# Changes to a minibinder against the DUF309 protein YpuF

The target was the DUF309 domain protein YpuF from Rhodobacterales.

Target sequence: MTPTHAHIPGRTPRHPEGAFDAIRDSVRAGTDIQSLAASQAFRIGLDWLDTGYCWEAHEVLEPVWMACPDGGAERALVQALIQIANARLKTAMNQPRAAARLRAAAADLLDRAEALGGPMVMGQRIGAWRDSLAHSG

Starting binder sequence: MRRVLRVIKNEEDAELILGMMDEEEREEFARALEEYKKSLKEGSEEERRKYRRIMRKVLEKYLKEYPDSSLLKELVEELKQ

Co-folded model of the target and the binder:
Amino acid sequence: MTPTHAHIPGRTPRHPEGAFDAIRDSVRAGTDIQSLAASQAFRIGLDWLDTGYCWEAHEVLEPVWMACPDGGAERALVQALIQIANARLKTAMNQPRAAARLRAAAADLLDRAEALGGPMVMGQRIGAWRDSLAHSG
Amino acid sequence: MRRVLRVIKNEEDAELILGMMDEEEREEFARALEEYKKSLKEGSEEERRKYRRIMRKVLEKYLKEYPDSSLLKELVEELKQ
């Protein structure tokens, strides 16, 4: 599934309210970690992050993050992914200081995820995401 | 336990919310959150209401940008004491 466009606040239109409800509703409170990793929200969120739909990735990853248990590797990972989305969005908005701060926050969260769950969390290689932060955006 | 209480008590959750914000608003929200935390221990009810209102106003702006965010909806509702 592909959004109609990448939303960049101040530059491109917002999506209609509820546009991603079917994806967002693929997870709910109490969803177990294996189901979260396999969910539409997580898988599509990763794809949209990789393909430049940063605002949209944030929107669908948020319910995955909310469903992750406190203090776990999975919560740290999903939070890092959302901060990567936020950093890339701030770059697209020409806000490089905010983008740099968010990349640093994401790096710290990836380190926490690796410390808690090892090099692979929810099927994601932590090192690969860390390497992506070495490139601006 | 409400999400607002988690954000107030959990630095990682607070950073997620702060990551949505422009730098000026991030600083305003962060100051209000810190003062709110202090007011729970040593402050008046008037001070707590003041800082909740400051935080709520910033979040309402971002709720307009992210209208489907369950997190922002919950936080705005919890700050409406």

All structures and effects described here are model predictions, and none has been checked by experiment.

## 1. L18Q and L71D

The first candidate changed two leucines of the starting binder, which served as the parent. L18, in helix 1, only grazed target R101, while L71, in helix 4, rested against target E62 and W65.

Predicted affinity decreased sharply, and the parent was kept. The candidate could not be placed on the target with confidence. An aspartate probably suited neither the aromatic ring of W65 nor the negative charge of E62, although L18Q may have shared the responsibility.

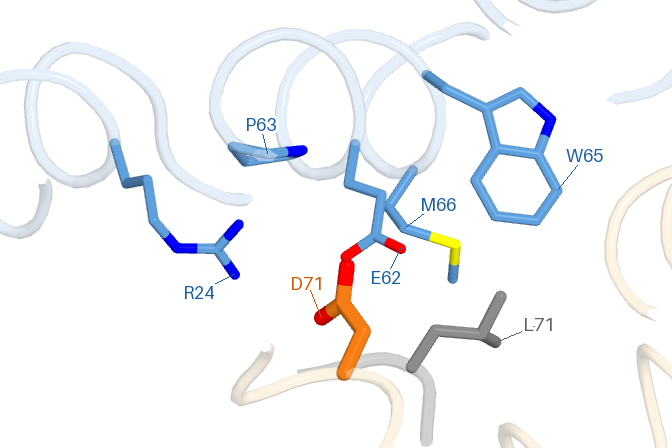
The L71D change near target R24, E62, P63, W65 and M66, with the old side chain in gray, the new one in orange and target residues in blue. In every panel, a dashed line is a polar contact in that particular model; only those that persist from model to model count as bonds in the text.

## 2. S70R

Binder S70, in helix 4, formed a hydrogen bond with target R24, made a backbone hydrogen bond to E62 and lay against M66.

With arginine here, predicted affinity increased, and the candidate became the parent. R70 kept the M66 contact and formed a salt bridge with target D25. Its length probably let it reach a carboxylate that serine could not. Elsewhere, binder K9 paired with target D70, and binder Y66 gained contacts with target H7 and R14.

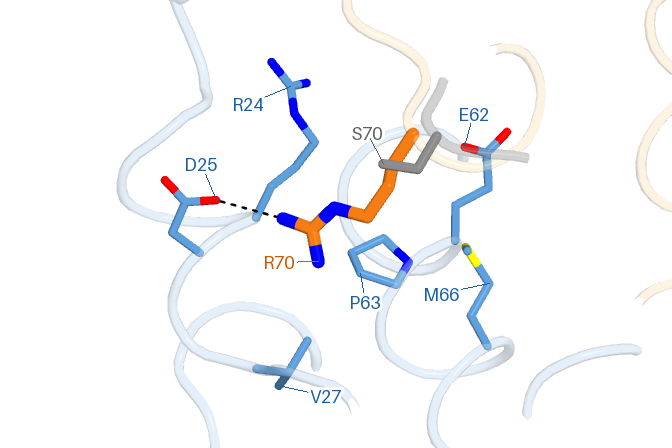
The S70R change among target R24, D25, V27, E62, P63 and M66.

## 3. E65W and E74W

Two binder glutamates became tryptophans. E65, in helix 3, had a backbone hydrogen bond to target R14, and E74, in helix 4, lay against target M66.

Predicted affinity was essentially unchanged, so the parent stayed. Binder W65 kept the backbone bond and also leaned on R14, while W74 continued to touch M66. Aromatic rings can pack well against arginine and methionine, but any benefit may have been offset as binder D13 lost contact with target W65.

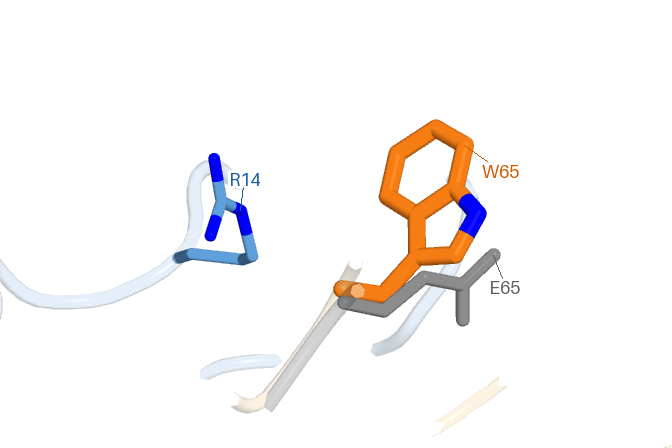
The E65W change beside target R14.

## 4. R70T and E74Y

Both changes fell in binder helix 4, where R70 paired with target D25, and both R70 and E74 touched target M66.

The result was a large decrease in predicted affinity, and neither change was retained. T70 merely brushed target R24 and E62, whereas Y74 still met M66. Because tryptophan had been tolerated at position 74, loss of the arginine's salt bridge and packing was the likelier cause, though this candidate did not isolate it.

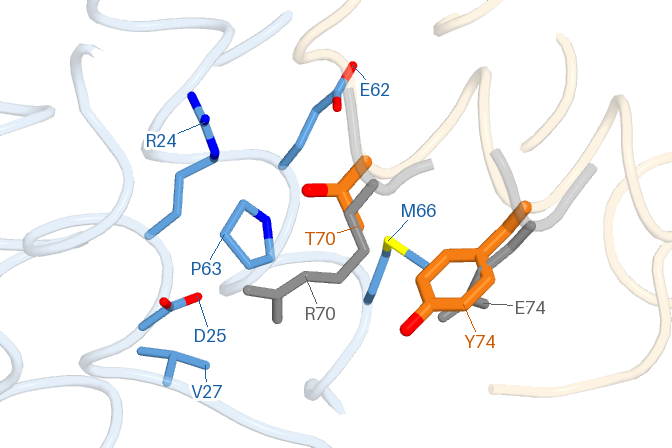
The R70T and E74Y changes, shown with target R24, D25, V27, E62, P63 and M66.

## 5. E23F

Binder E23, in helix 2, formed a salt bridge with target R101. This candidate put phenylalanine in its place.

Predicted affinity decreased, leaving the parent in place. F23 made only glancing contact with target R97, and binder E15 also lost a salt bridge to R101. This arginine-rich stretch of the target appeared to favor a complementary charge over a nonpolar ring.

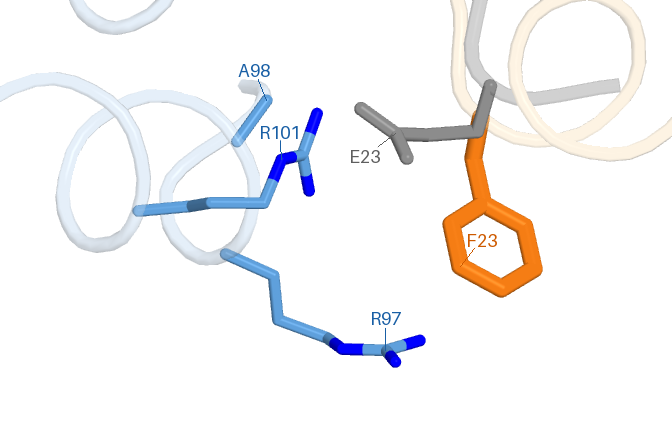
The E23F change near target R97, A98 and R101.

## 6. E65K

Here the charge of binder E65 was reversed. In the parent, this helix 3 residue made a backbone hydrogen bond to target R14.

The reversal brought a steep decrease in predicted affinity and was discarded. K65 kept the backbone bond, but binder L71 lost its packing against target W65. The local contacts did not explain so large an effect. Since neutral tryptophan had been tolerated in candidate 3, a positive charge near R14 may have mattered more than the missing carboxylate.

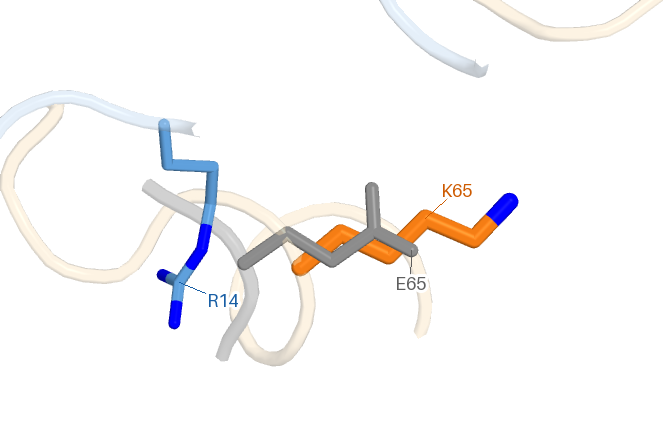
The E65K change beside target R14.

## 7. E23L and K64R

Leucine replaced binder E23, the helix 2 partner of target R101. In helix 3, arginine replaced K64, which scarcely reached target R14.

Predicted affinity decreased relative to the parent, which was kept. L23 found no lasting contact. R64 made a backbone hydrogen bond to R14, while binder E65 lost its own. The result agreed with E23F in suggesting that position 23 needed its negative charge, although K64R could have contributed.

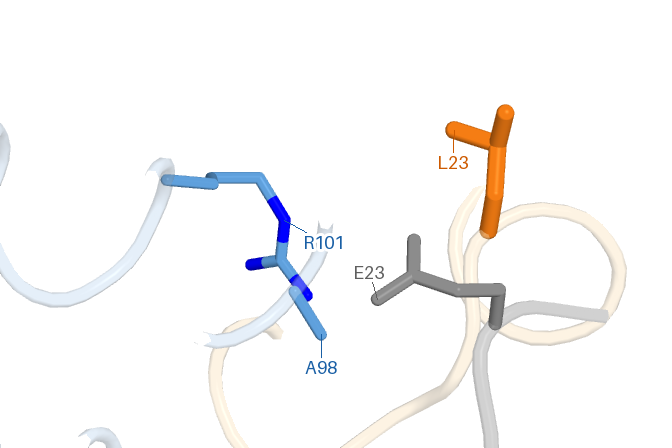
The E23L change near target A98 and R101.

## 8. L16Y and E23D

Binder L16, in helix 1, sat against target W65, Q79 and I82, and became tyrosine. Binder E23, paired with target R101, was shortened to aspartate.

Predicted affinity increased greatly, and both changes passed into the new parent. Y16 preserved the packing on W65 and I82 and added a hydrogen bond to target H58. D23 formed salt bridges with target R97 and R101 and touched A98.

Tyrosine seemed suited to a nonpolar patch with a polar edge, offering a ring to one and a hydroxyl to the other. The shorter acid may have sat better between the arginines. Neither change was tried alone, so the gain belonged to the pair.

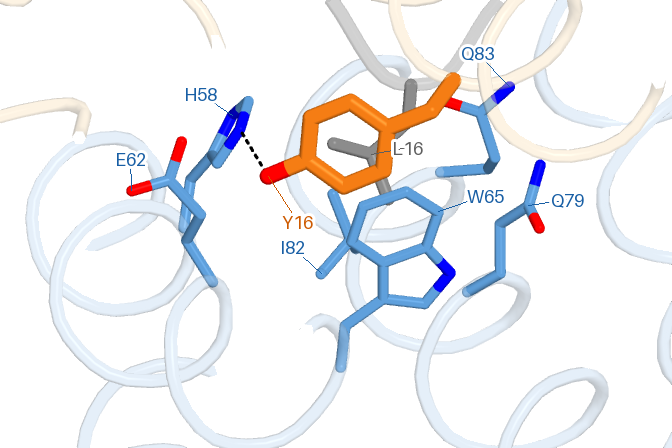
The L16Y change among target H58, E62, W65, Q79, I82 and Q83.

## 9. N10Q and K64D

Binder N10, in the loop before helix 1, formed a hydrogen bond with target D70. Binder K64, in helix 3, had only slight contact with target R14.

There was no appreciable change in predicted affinity, and the parent remained. Q10 lost the hydrogen bond and only skimmed target D70 and R75. D64 gained a salt bridge and a backbone hydrogen bond with R14. The effects may have cancelled, or both positions may have contributed little.

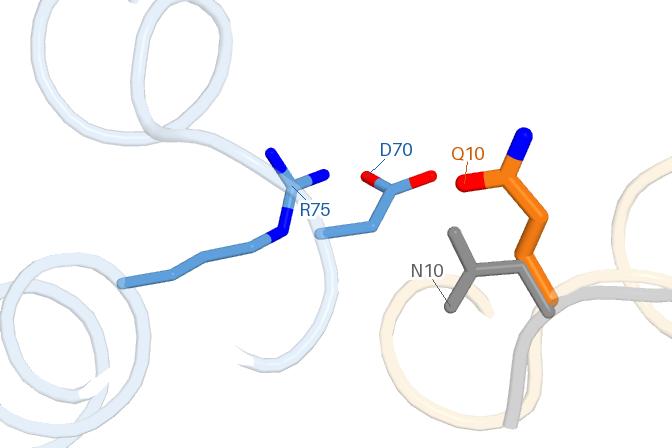
The N10Q change near target D70 and R75.

## 10. M20L and M21Y

This candidate replaced adjacent binder methionines. M20, in helix 1, lay on target H58 and made a backbone hydrogen bond to K90. M21, in the following loop, made a backbone hydrogen bond to target R101.

A large decrease in predicted affinity ruled the pair out. Neither new residue held a stable contact, and binder G19 lost its backbone hydrogen bond to target N86. Branched leucine and bulky tyrosine may have fitted less easily than flexible methionines, displacing this stretch of backbone. Their separate effects were unresolved.

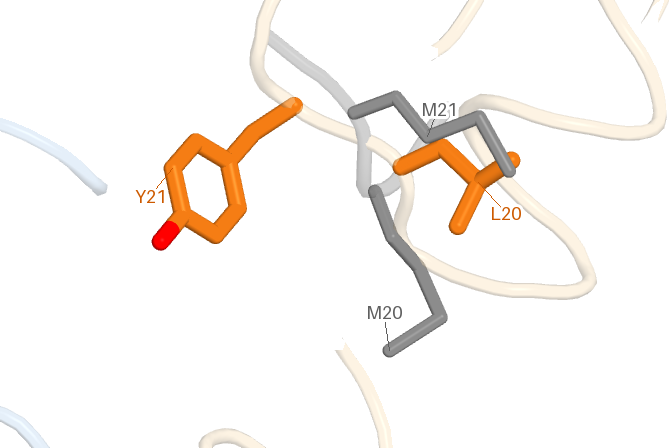
The M20L and M21Y changes, with the parent binder superimposed on the new pose.

## 11. E12K and M21F

Binder E12, in helix 1, paired with target R75, hydrogen-bonded to the backbone of G71 and lay near the like-charged D70. Binder M21 had its backbone hydrogen bond to target R101.

Predicted affinity decreased, and the changes were dropped. K12 made a backbone hydrogen bond to target Q79 and lay against R112, positive charge beside positive charge. F21 only grazed target K90 and R101. Lysine was probably a poor match for the nearby arginines, but an aromatic residue at position 21 had also, once again, accompanied the loss of that residue's backbone bond.

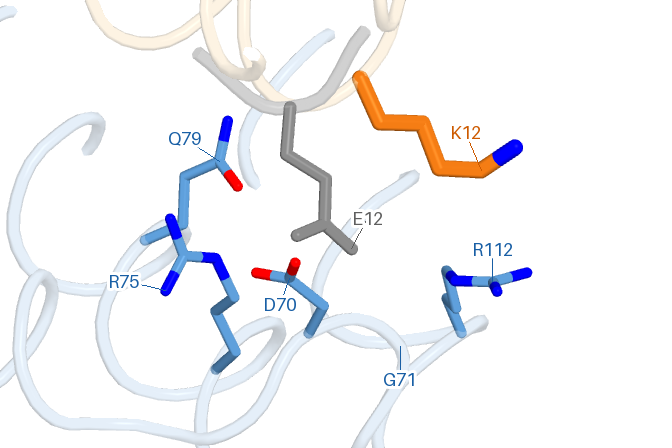
The E12K change among target D70, G71, R75, Q79 and R112.

## 12. E65N and S69G

In this parent, binder E65 hydrogen-bonded to target H7 and W55 and rested on P9. Binder S69, in the loop before helix 4, hydrogen-bonded to target E62.

Predicted affinity decreased substantially, so the parent was retained. N65 barely reached target P9, R14 and M93, and G69 made backbone hydrogen bonds to target R24 and E59 instead of the bond to E62. Binder Y66 came away from target W55 and H58. A shorter side chain at position 65 and a more flexible glycine may together have unsettled the loop.

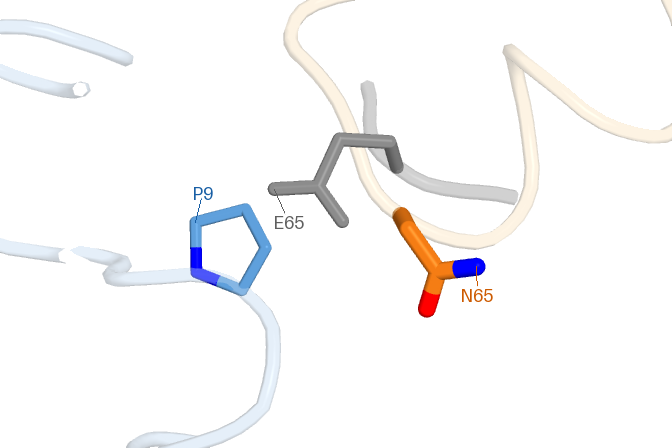
The E65N change near target P9, with the parent binder superimposed on the new pose.

## 13. E74D

Binder E74, in helix 4, by now had only marginal contact with target M66. It was shortened to aspartate.

Predicted affinity stayed about level, and the change was not adopted. D74 had no persistent contact with the target. Together with the tolerance of tryptophan in candidate 3, this suggested a peripheral position.

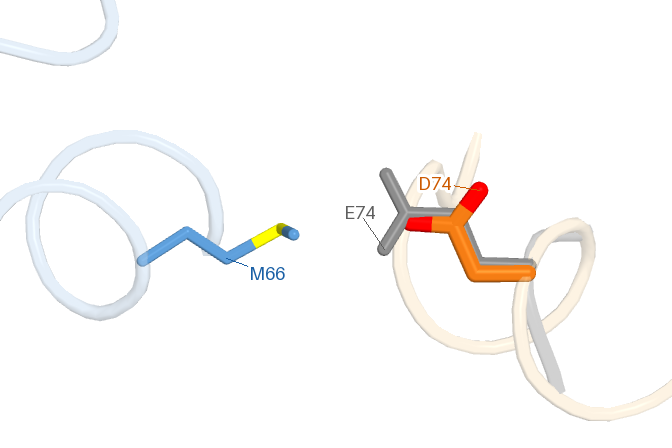
The E74D change near target M66.

## 14. D22A and S69R

Two binder loop residues were replaced: D22, which formed a salt bridge with target K90, and S69, which hydrogen-bonded to target E62.

The candidate showed a decrease in predicted affinity and was set aside. A22 hardly touched K90. R69 paired with target E59 and both hydrogen-bonded to and lay against H58, while binder Y66 lost its H58 contact. The arginine's new interactions apparently did not compensate for the lost K90 salt bridge, the disturbance of neighboring residues, or both.

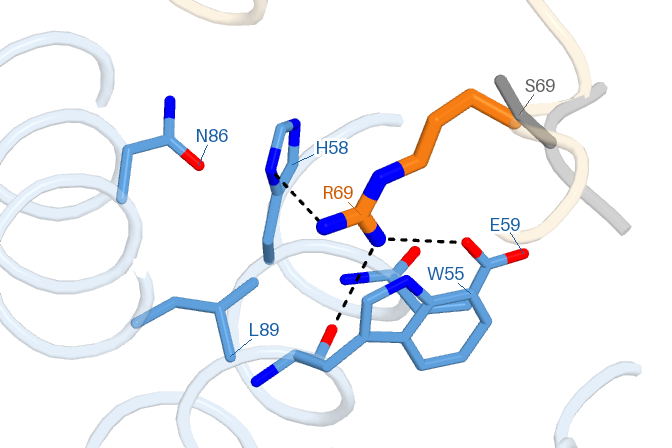
The S69R change among target W55, H58, E59, N86 and L89, with the parent binder superimposed on the new pose.

## 15. K37R and L71F

Binder K37, in helix 2, made no regular contact with the target. Binder L71, in helix 4, rested against target W65 and M66.

Predicted affinity increased, and this candidate became the parent. R37 likewise stayed clear of the target, while F71 lay against W65 and M66. Elsewhere, salt bridges returned between binder K9 and target D70 and between binder E12 and target R112.

A broader aromatic surface against tryptophan and methionine was the more plausible source of the gain, consistent with the large decrease when aspartate occupied position 71. An indirect contribution from K37R could not be excluded.

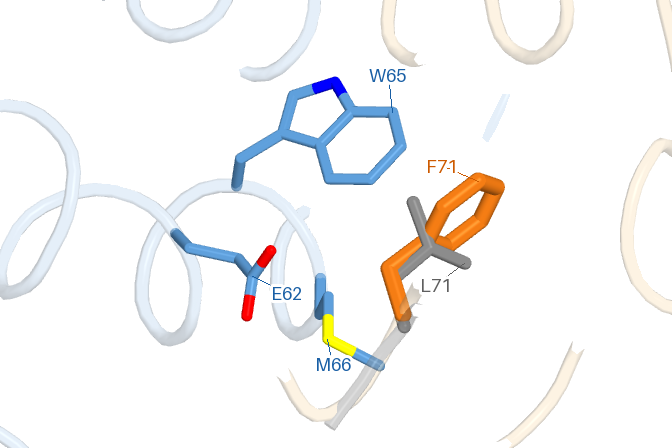
The L71F change beside target E62, W65 and M66.

## 16. E15Q and R26F

Binder E15, in helix 1, made a backbone hydrogen bond to target Q83. Binder R26, in helix 2, lay against target R101 despite their like charges.

Predicted affinity was little altered, and the parent was kept. Q15 preserved the backbone bond, which needs no particular side chain, and F26 still packed against R101. Removing the apparent repulsion brought no net benefit in this pair, for reasons the contacts did not reveal.

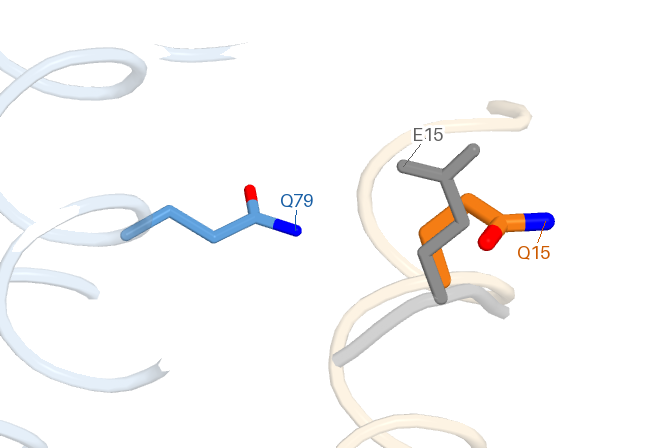
The E15Q change near target Q79.

## The best design and what the target favors

Candidate 15 was the best overall. It carried L16Y, E23D, K37R, S70R and L71F, had a confidently modelled interface, and showed a large increase in predicted affinity over the starting binder.

Final binder sequence: MRRVLRVIKNEEDAEYILGMMDDEEREEFARALEEYRKSLKEGSEEERRKYRRIMRKVLEKYLKEYPDSRFLKELVEELKQ

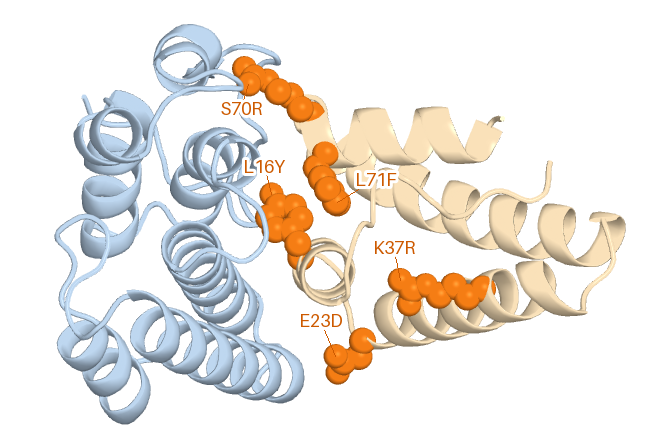
The whole final complex, with the target in pale blue, the binder in pale orange and the side chains that differ from the start as orange spheres.

The predictions favored aromatic residues around target W65: tyrosine at binder position 16, also reaching I82 and hydrogen-bonding to H58 and E62, and phenylalanine at 71, also covering M66. They favored complementary charges around this patch, with arginine at binder position 70 facing target D25 and an acid at 23 facing target R97 and R101. The best design also kept binder E12 and D13 against target R112 and R75, D22 against target K90, and E65 against target H7 and R14.

The clearest things to avoid, each tried alone, were phenylalanine at binder position 23 and lysine at 65. Paired changes also argued against leucine at 23, aspartate at 71, threonine at 70, lysine at 12, and replacing M20, M21, D22 or S69. Binder positions 10, 15, 26, 64 and 74 appeared more permissive, but offered no net gain in predicted affinity.